User: The target is PTS sugar transporter subunit IIA from Terribacillus.

Target sequence: MKLSKMFKKETKTLLYAPIEGKVVPIEEVPDEVFSQKMMGDGIAIIPSSGKVVAPADCKVEKVFETKHAIALTTDDGLELLIHVGIDTVGMKGDGFHVSVRDGQKLKAGEELMEFDIEKIQAANLNPITPVLILNPENAGTIQKSYAANALPAVTEVLAIKN

Starting minibinder: QKRRFNESRFEKILKVFMRRFENMKGADADEKIERILDYLDIIEFFFGVKGGDDDPEVKKIIEEVKKELEKKRKKKEE

Backbone model:
């Protein structure tokens, strides 16, 4: 028997931080829909900058109506949600500027959108941003990497192993 | 192509929405309803409607919840 058949080839998808900031466990998000992983599993970023970039080579699946959230599918087939802030739908798009449209293909590090951290804070809302894999049961093993100050498109935050 | 979350996750989220609905009080009721609708929109996009692979039962439940929330919103405005 060949030993190579006994060891499955490890396939790894890497997701980079889409936002500059502190990477924390998803459980720290002050909304149980995110913190209890009801929407999916991943990490959250407490942003220090309002620029959002693609975390991997991907396609934009949906820019939500109020521009506070974007759904992506990576070229490797991971389905992602980036949800800027908590309860930010109530800002009705004020402070959000999306650079992309549904169906657009991006390389890792290309700009998705910008948001105004100060406007979110002025609205008495939390800018903490969940970055989630929407169906983690189909994604294999998720490895999370936390960071005190992630750099967008440089710092690895999630790795998916099959 | 495939469903993005299972029925158990949906039921957990629905219980949270129902609890928030029952506890809506005071000046923030419209904002609470809008937040619930935001999360339903995201779930509906990923669970049921994209690509035609909808679970018709889950779609019905989402539509009924949206209808009940809109009734409460309209009733308050009157």
């Amino acid at each position: 028997m060949k030993l190579s058949k006994m060891f499955k080839k490890e396939t790894k998808t890497l997701l980079y931080a889409p936002i500059e900031g502190k990477v924390v466990p998803i459980e720290e998000v002050p909304d149980e829909v995110f913190s209890q992983k009801m929407m999916g599993d991943g990490i959250a970023i407490i942003p220090s900058s309002g620029k959002v970039v693609a975390p991997a080579d991907c396609k934009v699946e949906k820019v939500f109506e109020t521009k506070h959230a974007i759904a992506l599918t990576t070229d490797d087939g991971l389905e992602l949600l980036i949800h800027v802030g908590i309860d930010t739908v109530g800002m009705k798009g004020d402070g959000f500027h999306v650079s992309v449209r549904d169906g657009q293909k991006l390389k890792a590090g290309e700009e998705l959108m910008e948001f105004d951290i100060e406007k979110i804070q002025a609205a008495n809302l939390n800018p903490i941003t969940p970055v989630l894999i929407l169906n983690p049961e189909n994604a294999g093993t998720i490895q999370k990497s936390y960071a005190a100050n992630a750099l967008p498109a440089v710092t690895e935050v999630l790795a998916i192993k099959n | 192509q495939k469903r993005r979350f299972n029925e158990s996750r949906f039921e957990k989220i629905l219980k949270v929405f129902m609890r928030r609905f029952e506890n809506m009080k005071g000046a923030d009721a419209d904002e609470k309803i809008e937040r619930i609708l935001d999360y339903l929109d995201i779930i509906e996009f990923f669970f049921g409607v994209k690509g035609g692979d909808d679970d018709p039962e889950v779609k019905k439940i989402i539509e009924e919840v949206k209808k009940e929330l809109e009734k409460k919103r309209k009733k308050k405005e009157e």

Reply: All structures and binding outcomes here come from computer predictions, not from measurements.

User: What happens with E31M and K76L in the binder?

Reply: This variant is predicted to bind far better and becomes the parent. On helix 2, E31 has no lasting contact, whereas M31 lies against the target's D87, which the binder's R35 stops leaning on. Removing a negative charge near that aspartate plausibly helps. Position 76, on helix 3, stays clear of the target, though its share of the gain cannot be separated.

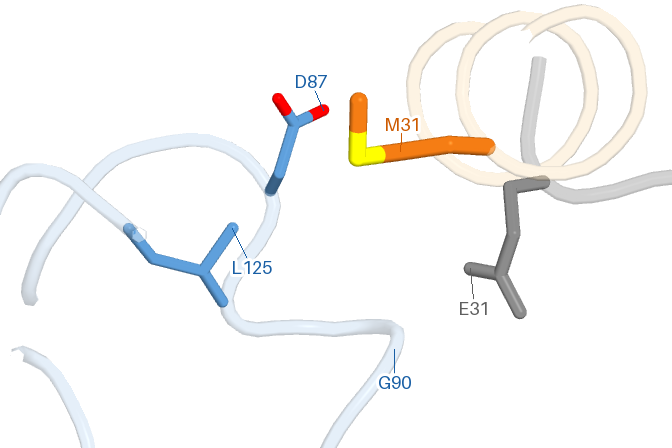
E31M near target D87, G90 and L125, with the old side chain gray, the new one orange and target residues blue. These views use one predicted model apiece and draw its polar contacts as dashes; the description keeps to bonds found in a majority of the models.

User: What about R9D with F45W?

Reply: The pair is predicted to impair binding, so the parent stays. From helix 1, R9 hydrogen-bonds to the backbone of target M38, M39 and L134 and forms a salt bridge with E137. Aspartate, short and oppositely charged, does none of this. On helix 2, W45 keeps the phenylalanine's contacts with target E61, K62 and F64 and adds A71, so losing the arginine seems the likelier cause.

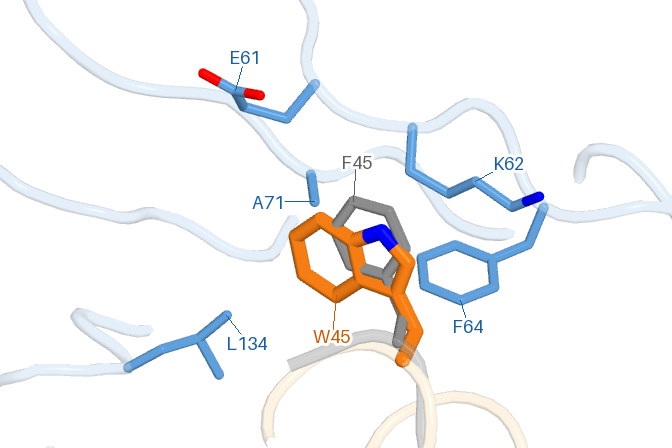
F45W beside target E61, K62, F64 and A71.

User: How do I13M and K72S fare?

Reply: Predicted binding is much worse. I13, on helix 1, rests against target V33 and M38, and methionine extends this to M39, while the binder's I43 loses its own contact with M39. Position 72, on helix 3, is away from the target either way. A flexible methionine may disturb the fit of neighboring side chains, but the contacts hardly explain so large a drop.

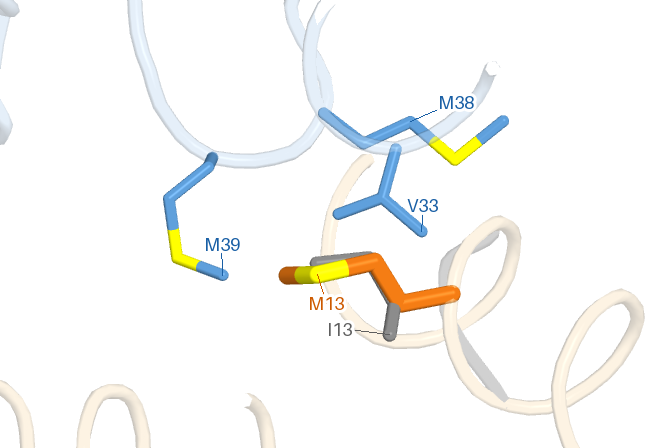
I13M with target V33, M38 and M39.

User: And K12M together with D38K?

Reply: They are predicted to impair binding severely. The binder's D38, on helix 2, hydrogen-bonds to target H68 and H83 and touches V89. Lysine stays against V89 and finds a salt bridge with E65, but abandons both histidines. Since binder position 12 touches target M38 as either lysine or methionine, the lost hydrogen bonds are the more probable explanation.

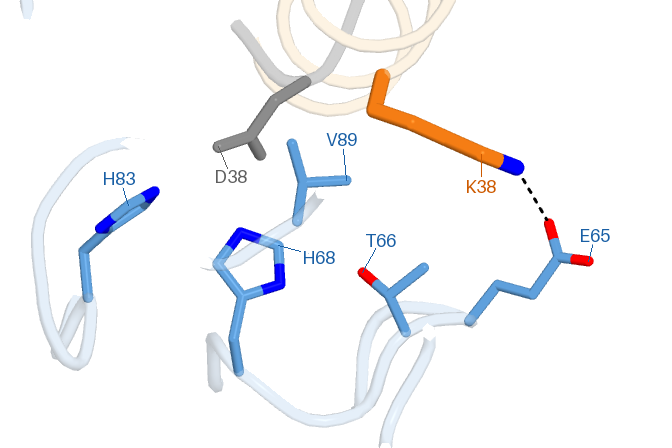
D38K among target E65, H68, H83 and V89.

User: What do K2S and E34Y do?

Reply: The variant is predicted to bind far worse. K2, in the binder's opening loop, only grazes target N138, and serine loses that. On helix 2, E34 brushes target V89 and K92, while tyrosine lies against K92 and hydrogen-bonds to it. Elsewhere, the binder's K50 loses its salt bridge to target E61. Giving up an acid near K92 may matter, though the size of the loss remains unexplained.

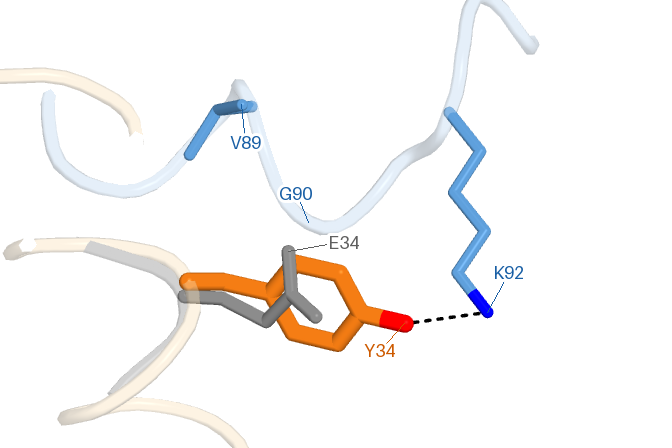
E34Y next to target V89, G90 and K92.

User: Suppose the binder takes K2Y and F45L.

Reply: That is predicted to impair binding. Y2 gives up the faint contact with target N138. L45 still meets target K62 and F64 but no longer reaches E61, which suggests that a broad aromatic ring covers this strand and loop surface better than leucine does.

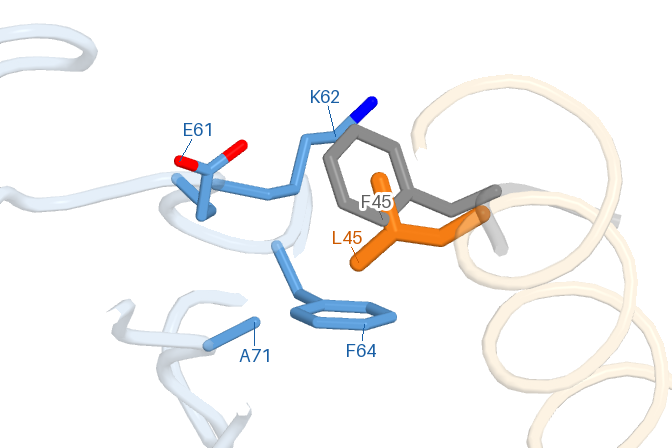
F45L facing target E61, K62 and F64.

User: What comes of M31Y with D38Y?

Reply: The prediction is for much worse binding. In the binder, Y31 loses the methionine's contact with target D87. Y38 stays near target V89 but hydrogen-bonds to D31 instead of H68 and H83. The neighboring binder residue Y39 also stops resting on target D31 and F34, so the added bulk may unsettle this stretch of helix 2.

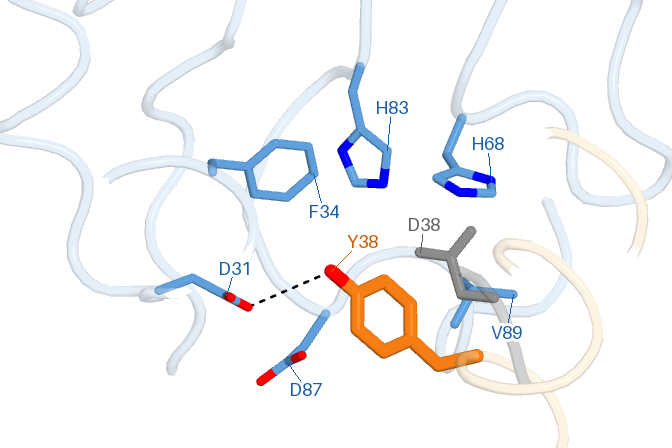
D38Y amid target D31, H68, H83 and V89.

User: How about R9Q alongside F45L?

Reply: Together they are predicted to impair binding greatly. Q9 merely skims target K37, M38 and E137, without the arginine's backbone hydrogen bonds or salt bridge, and L45 again misses target E61. The drop exceeds that of the earlier F45L variant, hinting that neutral, shorter glutamine is a poor substitute for arginine.

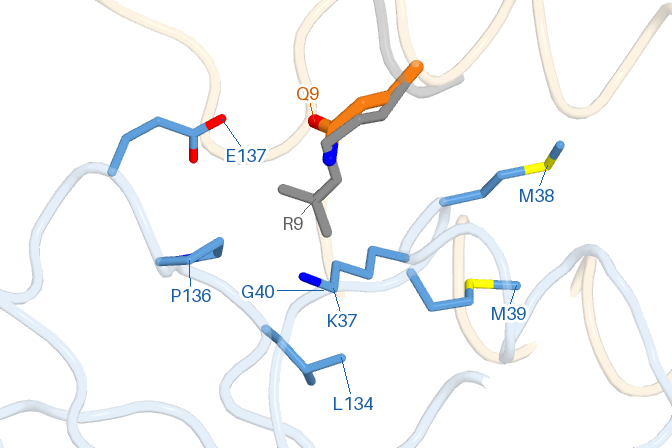
R9Q near target K37, M38, M39, L134 and E137.

User: What is the outcome of F17A and R35Y?

Reply: This variant is predicted to bind worse. On helix 2, R35 forms salt bridges with target D31 and D87; tyrosine simply lies against D87, and the binder's M31 loses its contact there. On helix 1, alanine removes the slight touch of F17 on target V33. Crowding near D87 or weaker support between the binder's helices could be responsible.

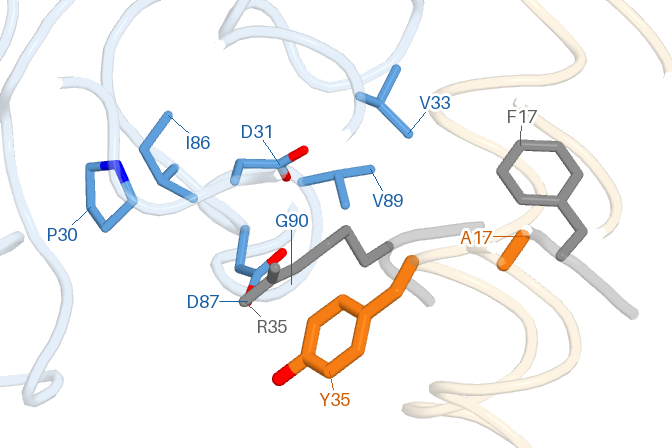
R35Y and F17A with target D31, V33 and D87.

User: And F5M combined with D38P?

Reply: Binding is predicted to be far worse. F5, in the opening loop, sits against target M39, and methionine lets that contact go. The binder's P38 retains target V89 but cannot hydrogen-bond to H68 or H83. Proline also tends to distort helices, which may be why binder R35 and Y39 lose their polar links to target D31.

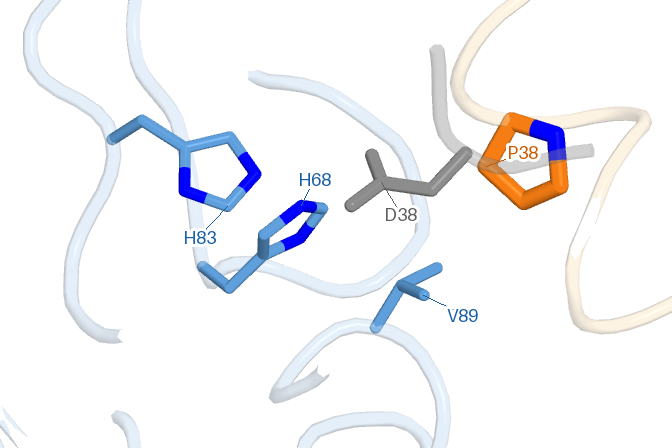
D38P opposite target H68, H83 and V89.

User: What if F5W and R9W go in?

Reply: They are predicted to impair binding. W5 has only a glancing contact with target M39. W9 keeps a hydrogen bond to the backbone of target M38, but loses those to M39 and L134, along with the E137 salt bridge. Tryptophan's single ring NH apparently cannot do the work of arginine's charged group with its several donors.

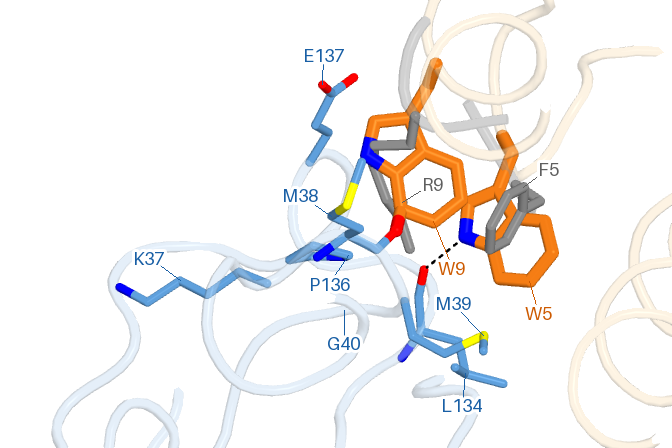
R9W and F5W around target M38, M39, L134 and E137.

User: How does the binder take R4H and I42W?

Reply: It is predicted to bind much worse. H4 loses the salt bridge that the loop arginine makes with target E79. On helix 2, I42 nestles against target F64 and L81, and tryptophan spreads to M39 and H83 too. Meanwhile, binder M31 parts from target D87, and binder R35 from target D31. The large ring may wedge the helix out of place despite touching more residues.

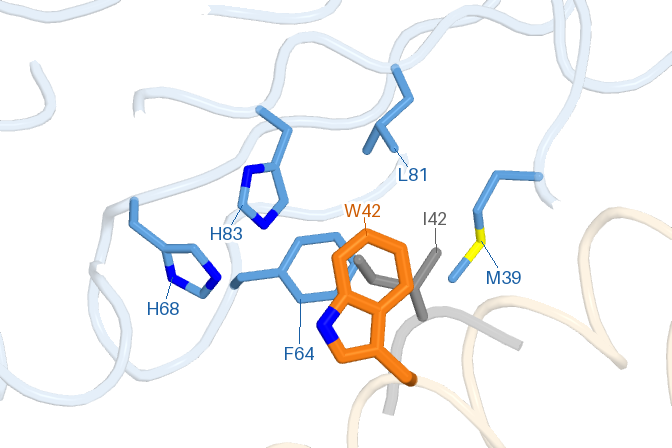
I42W against target M39, F64, L81 and H83.

User: What about M31K plus D41M?

Reply: A large loss of binding is predicted. K31 lies against target D87 as methionine does, but forms no salt bridge despite its charge. Further along helix 2, M41 turns the aspartate's faint contact with target F64 into a firmer one. These contacts do not account for the result.

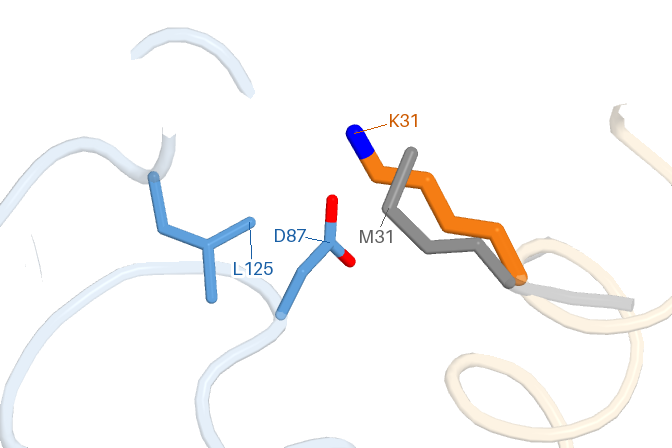
M31K beside target D87 and L125.

User: What do R19K and R20N change?

Reply: Predicted binding is about the same, and the parent is kept. On helix 1, K19 preserves the salt bridge with target E32, while N20 gives up the arginine's bridges to target D31 and E32. Those bridges seem dispensable, perhaps because water competes for them, although new contacts from binder V16 to target V33 and binder R35 to target D31 could compensate.

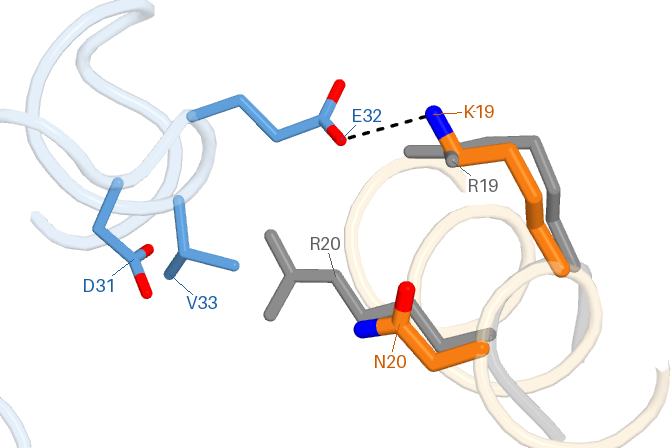
R20N and R19K near target D31, E32 and V33.

User: And R35E with F45Y?

Reply: This combination is predicted to bind worse. E35 puts a negative charge close to target D31 and D87, where arginine forms salt bridges, and binder M31 loses touch with D87. Y45 keeps the ring's contacts and adds hydrogen bonds to the side chain and backbone of target E61. Repulsion at position 35 probably outweighs whatever the tyrosine offers.

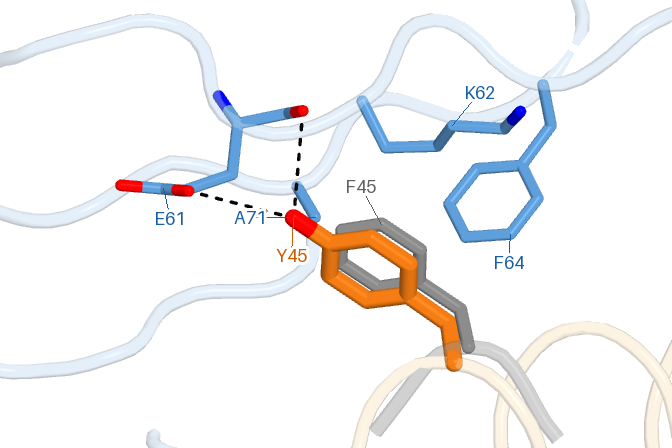
F45Y alongside target E61, K62 and F64.

User: What follows from D38E and F45H?

Reply: They are predicted to impair binding sharply. The binder's E38 still hydrogen-bonds to target H68 and H83 but loses V89. H45 touches only target K62, leaving E61 and F64. Binder Y39 and I43 lose contacts too. The longer acid may shift the helix, or the smaller, more polar ring may cover too little surface; this variant cannot distinguish the two.

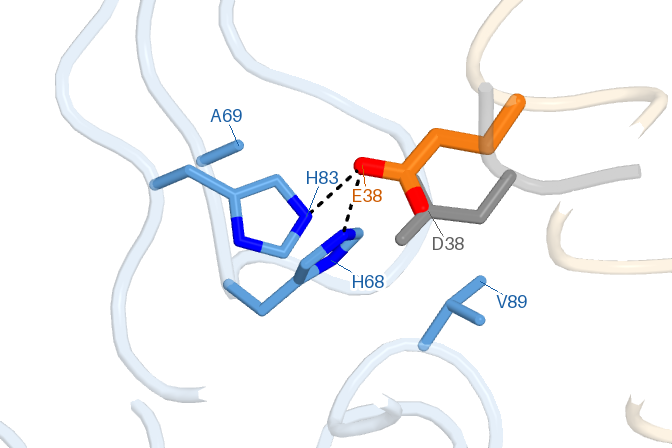
D38E with target H68, H83 and V89.

User: How do R9Y and I43V turn out?

Reply: The variant is predicted to bind far worse. Y9 only brushes target K37 and M38, with none of the arginine's polar bonds. On helix 2, the shorter V43 scarcely reaches target M39, and the binder's K12 also loses target M38. Both replacements appear to loosen the hold on this methionine-bearing loop.

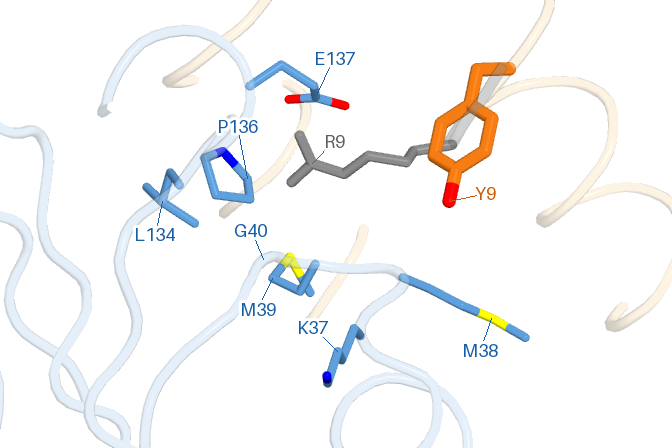
R9Y by target K37, M38, M39, L134 and E137.

User: What happens with R35T and F47I?

Reply: These are predicted to improve binding, and the variant becomes the parent. T35 trades the salt bridges with target D31 and D87 for a hydrogen bond to D87. A small, neutral donor may suit this spot, avoiding both tyrosine's bulk and glutamate's repulsion. Position 47, on helix 2, does not engage the target before or after, but could contribute through the binder's fold.

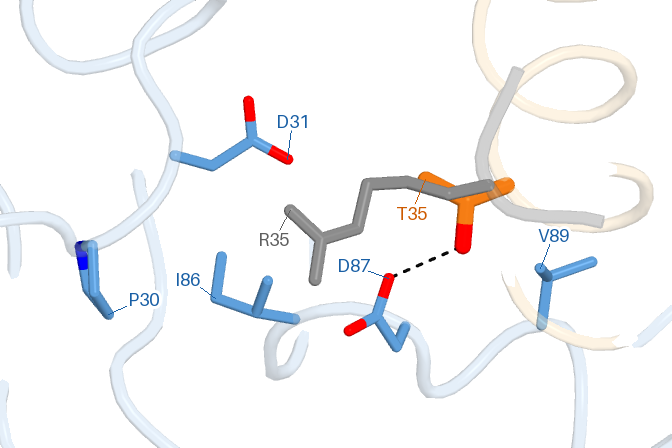
R35T near target D31, I86 and D87.

User: And F5P with V16N?

Reply: Compared with the new parent, they are predicted to impair binding. P5 loses what is now only a light contact with target M38. On helix 1, V16 rests against target E32 and M38; asparagine keeps M38 and hydrogen-bonds to E32, while binder R20 loses its bridge to E32. A polar amide may suit the neighboring methionine less well than valine does.

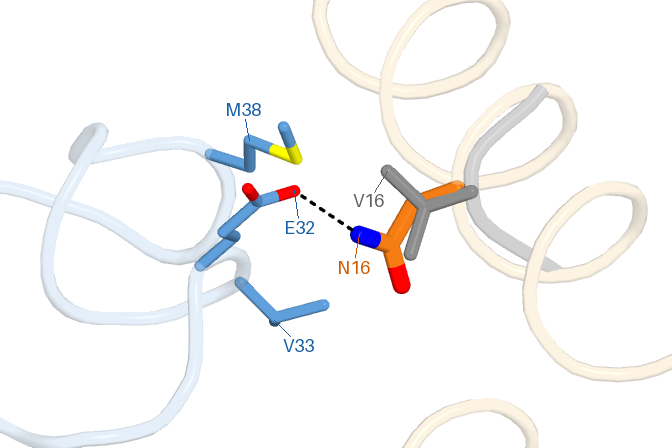
V16N beside target E32, V33 and M38.

User: Which design is best overall?

Reply: The one carrying E31M, R35T, F47I and K76L. It is predicted to bind far better than the starting design, with a confidently modelled interface.

Final sequence: QKRRFNESRFEKILKVFMRRFENMKGADADMKIETILDYLDIIEFFIGVKGGDDDPEVKKIIEEVKKELEKKRKKLEE

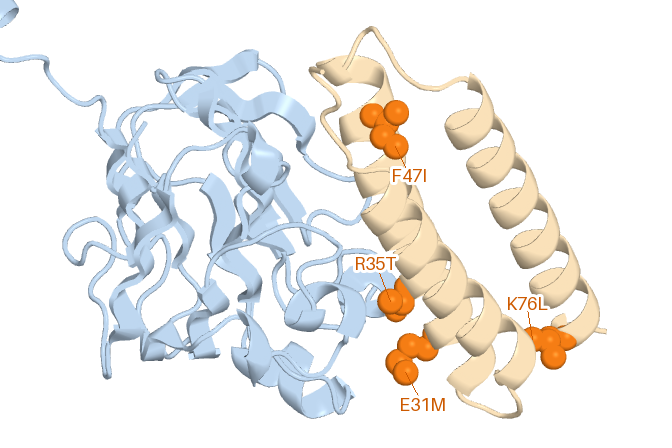
The final complex, with the target pale blue, the binder pale orange and side chains that differ from the start as orange spheres.

User: What does this target want from a binder?

Reply: The predictions favor two polar anchors in the binder: R9, reaching the backbone of target M38, M39 and L134 and the charge of E137, and D38, hydrogen-bonding to target H68 and H83. Every variant that changes either is predicted to bind worse, although replacements always come in pairs, so individual roles are inferred.

Around these anchors, closely fitting nonpolar and aromatic side chains are favored. Binder I13 and V16 meet target M38, while binder Y39, I42 and I43 cover target M39. I42 also fits against target F64 and L81, F45 spans target E61, K62 and F64, and F46 lies by target L134. Near target D87, the preferred binder residues are an uncharged methionine at 31 and a small hydrogen-bond donor at 35. The salt bridges of binder R20 appear optional.

The predictions argue against acids beside target D31 and D87, bulky rings at binder positions 38 and 42, and smaller side chains at 45. Extra contacts alone are a poor guide, since several variants gain them and are still predicted to bind worse.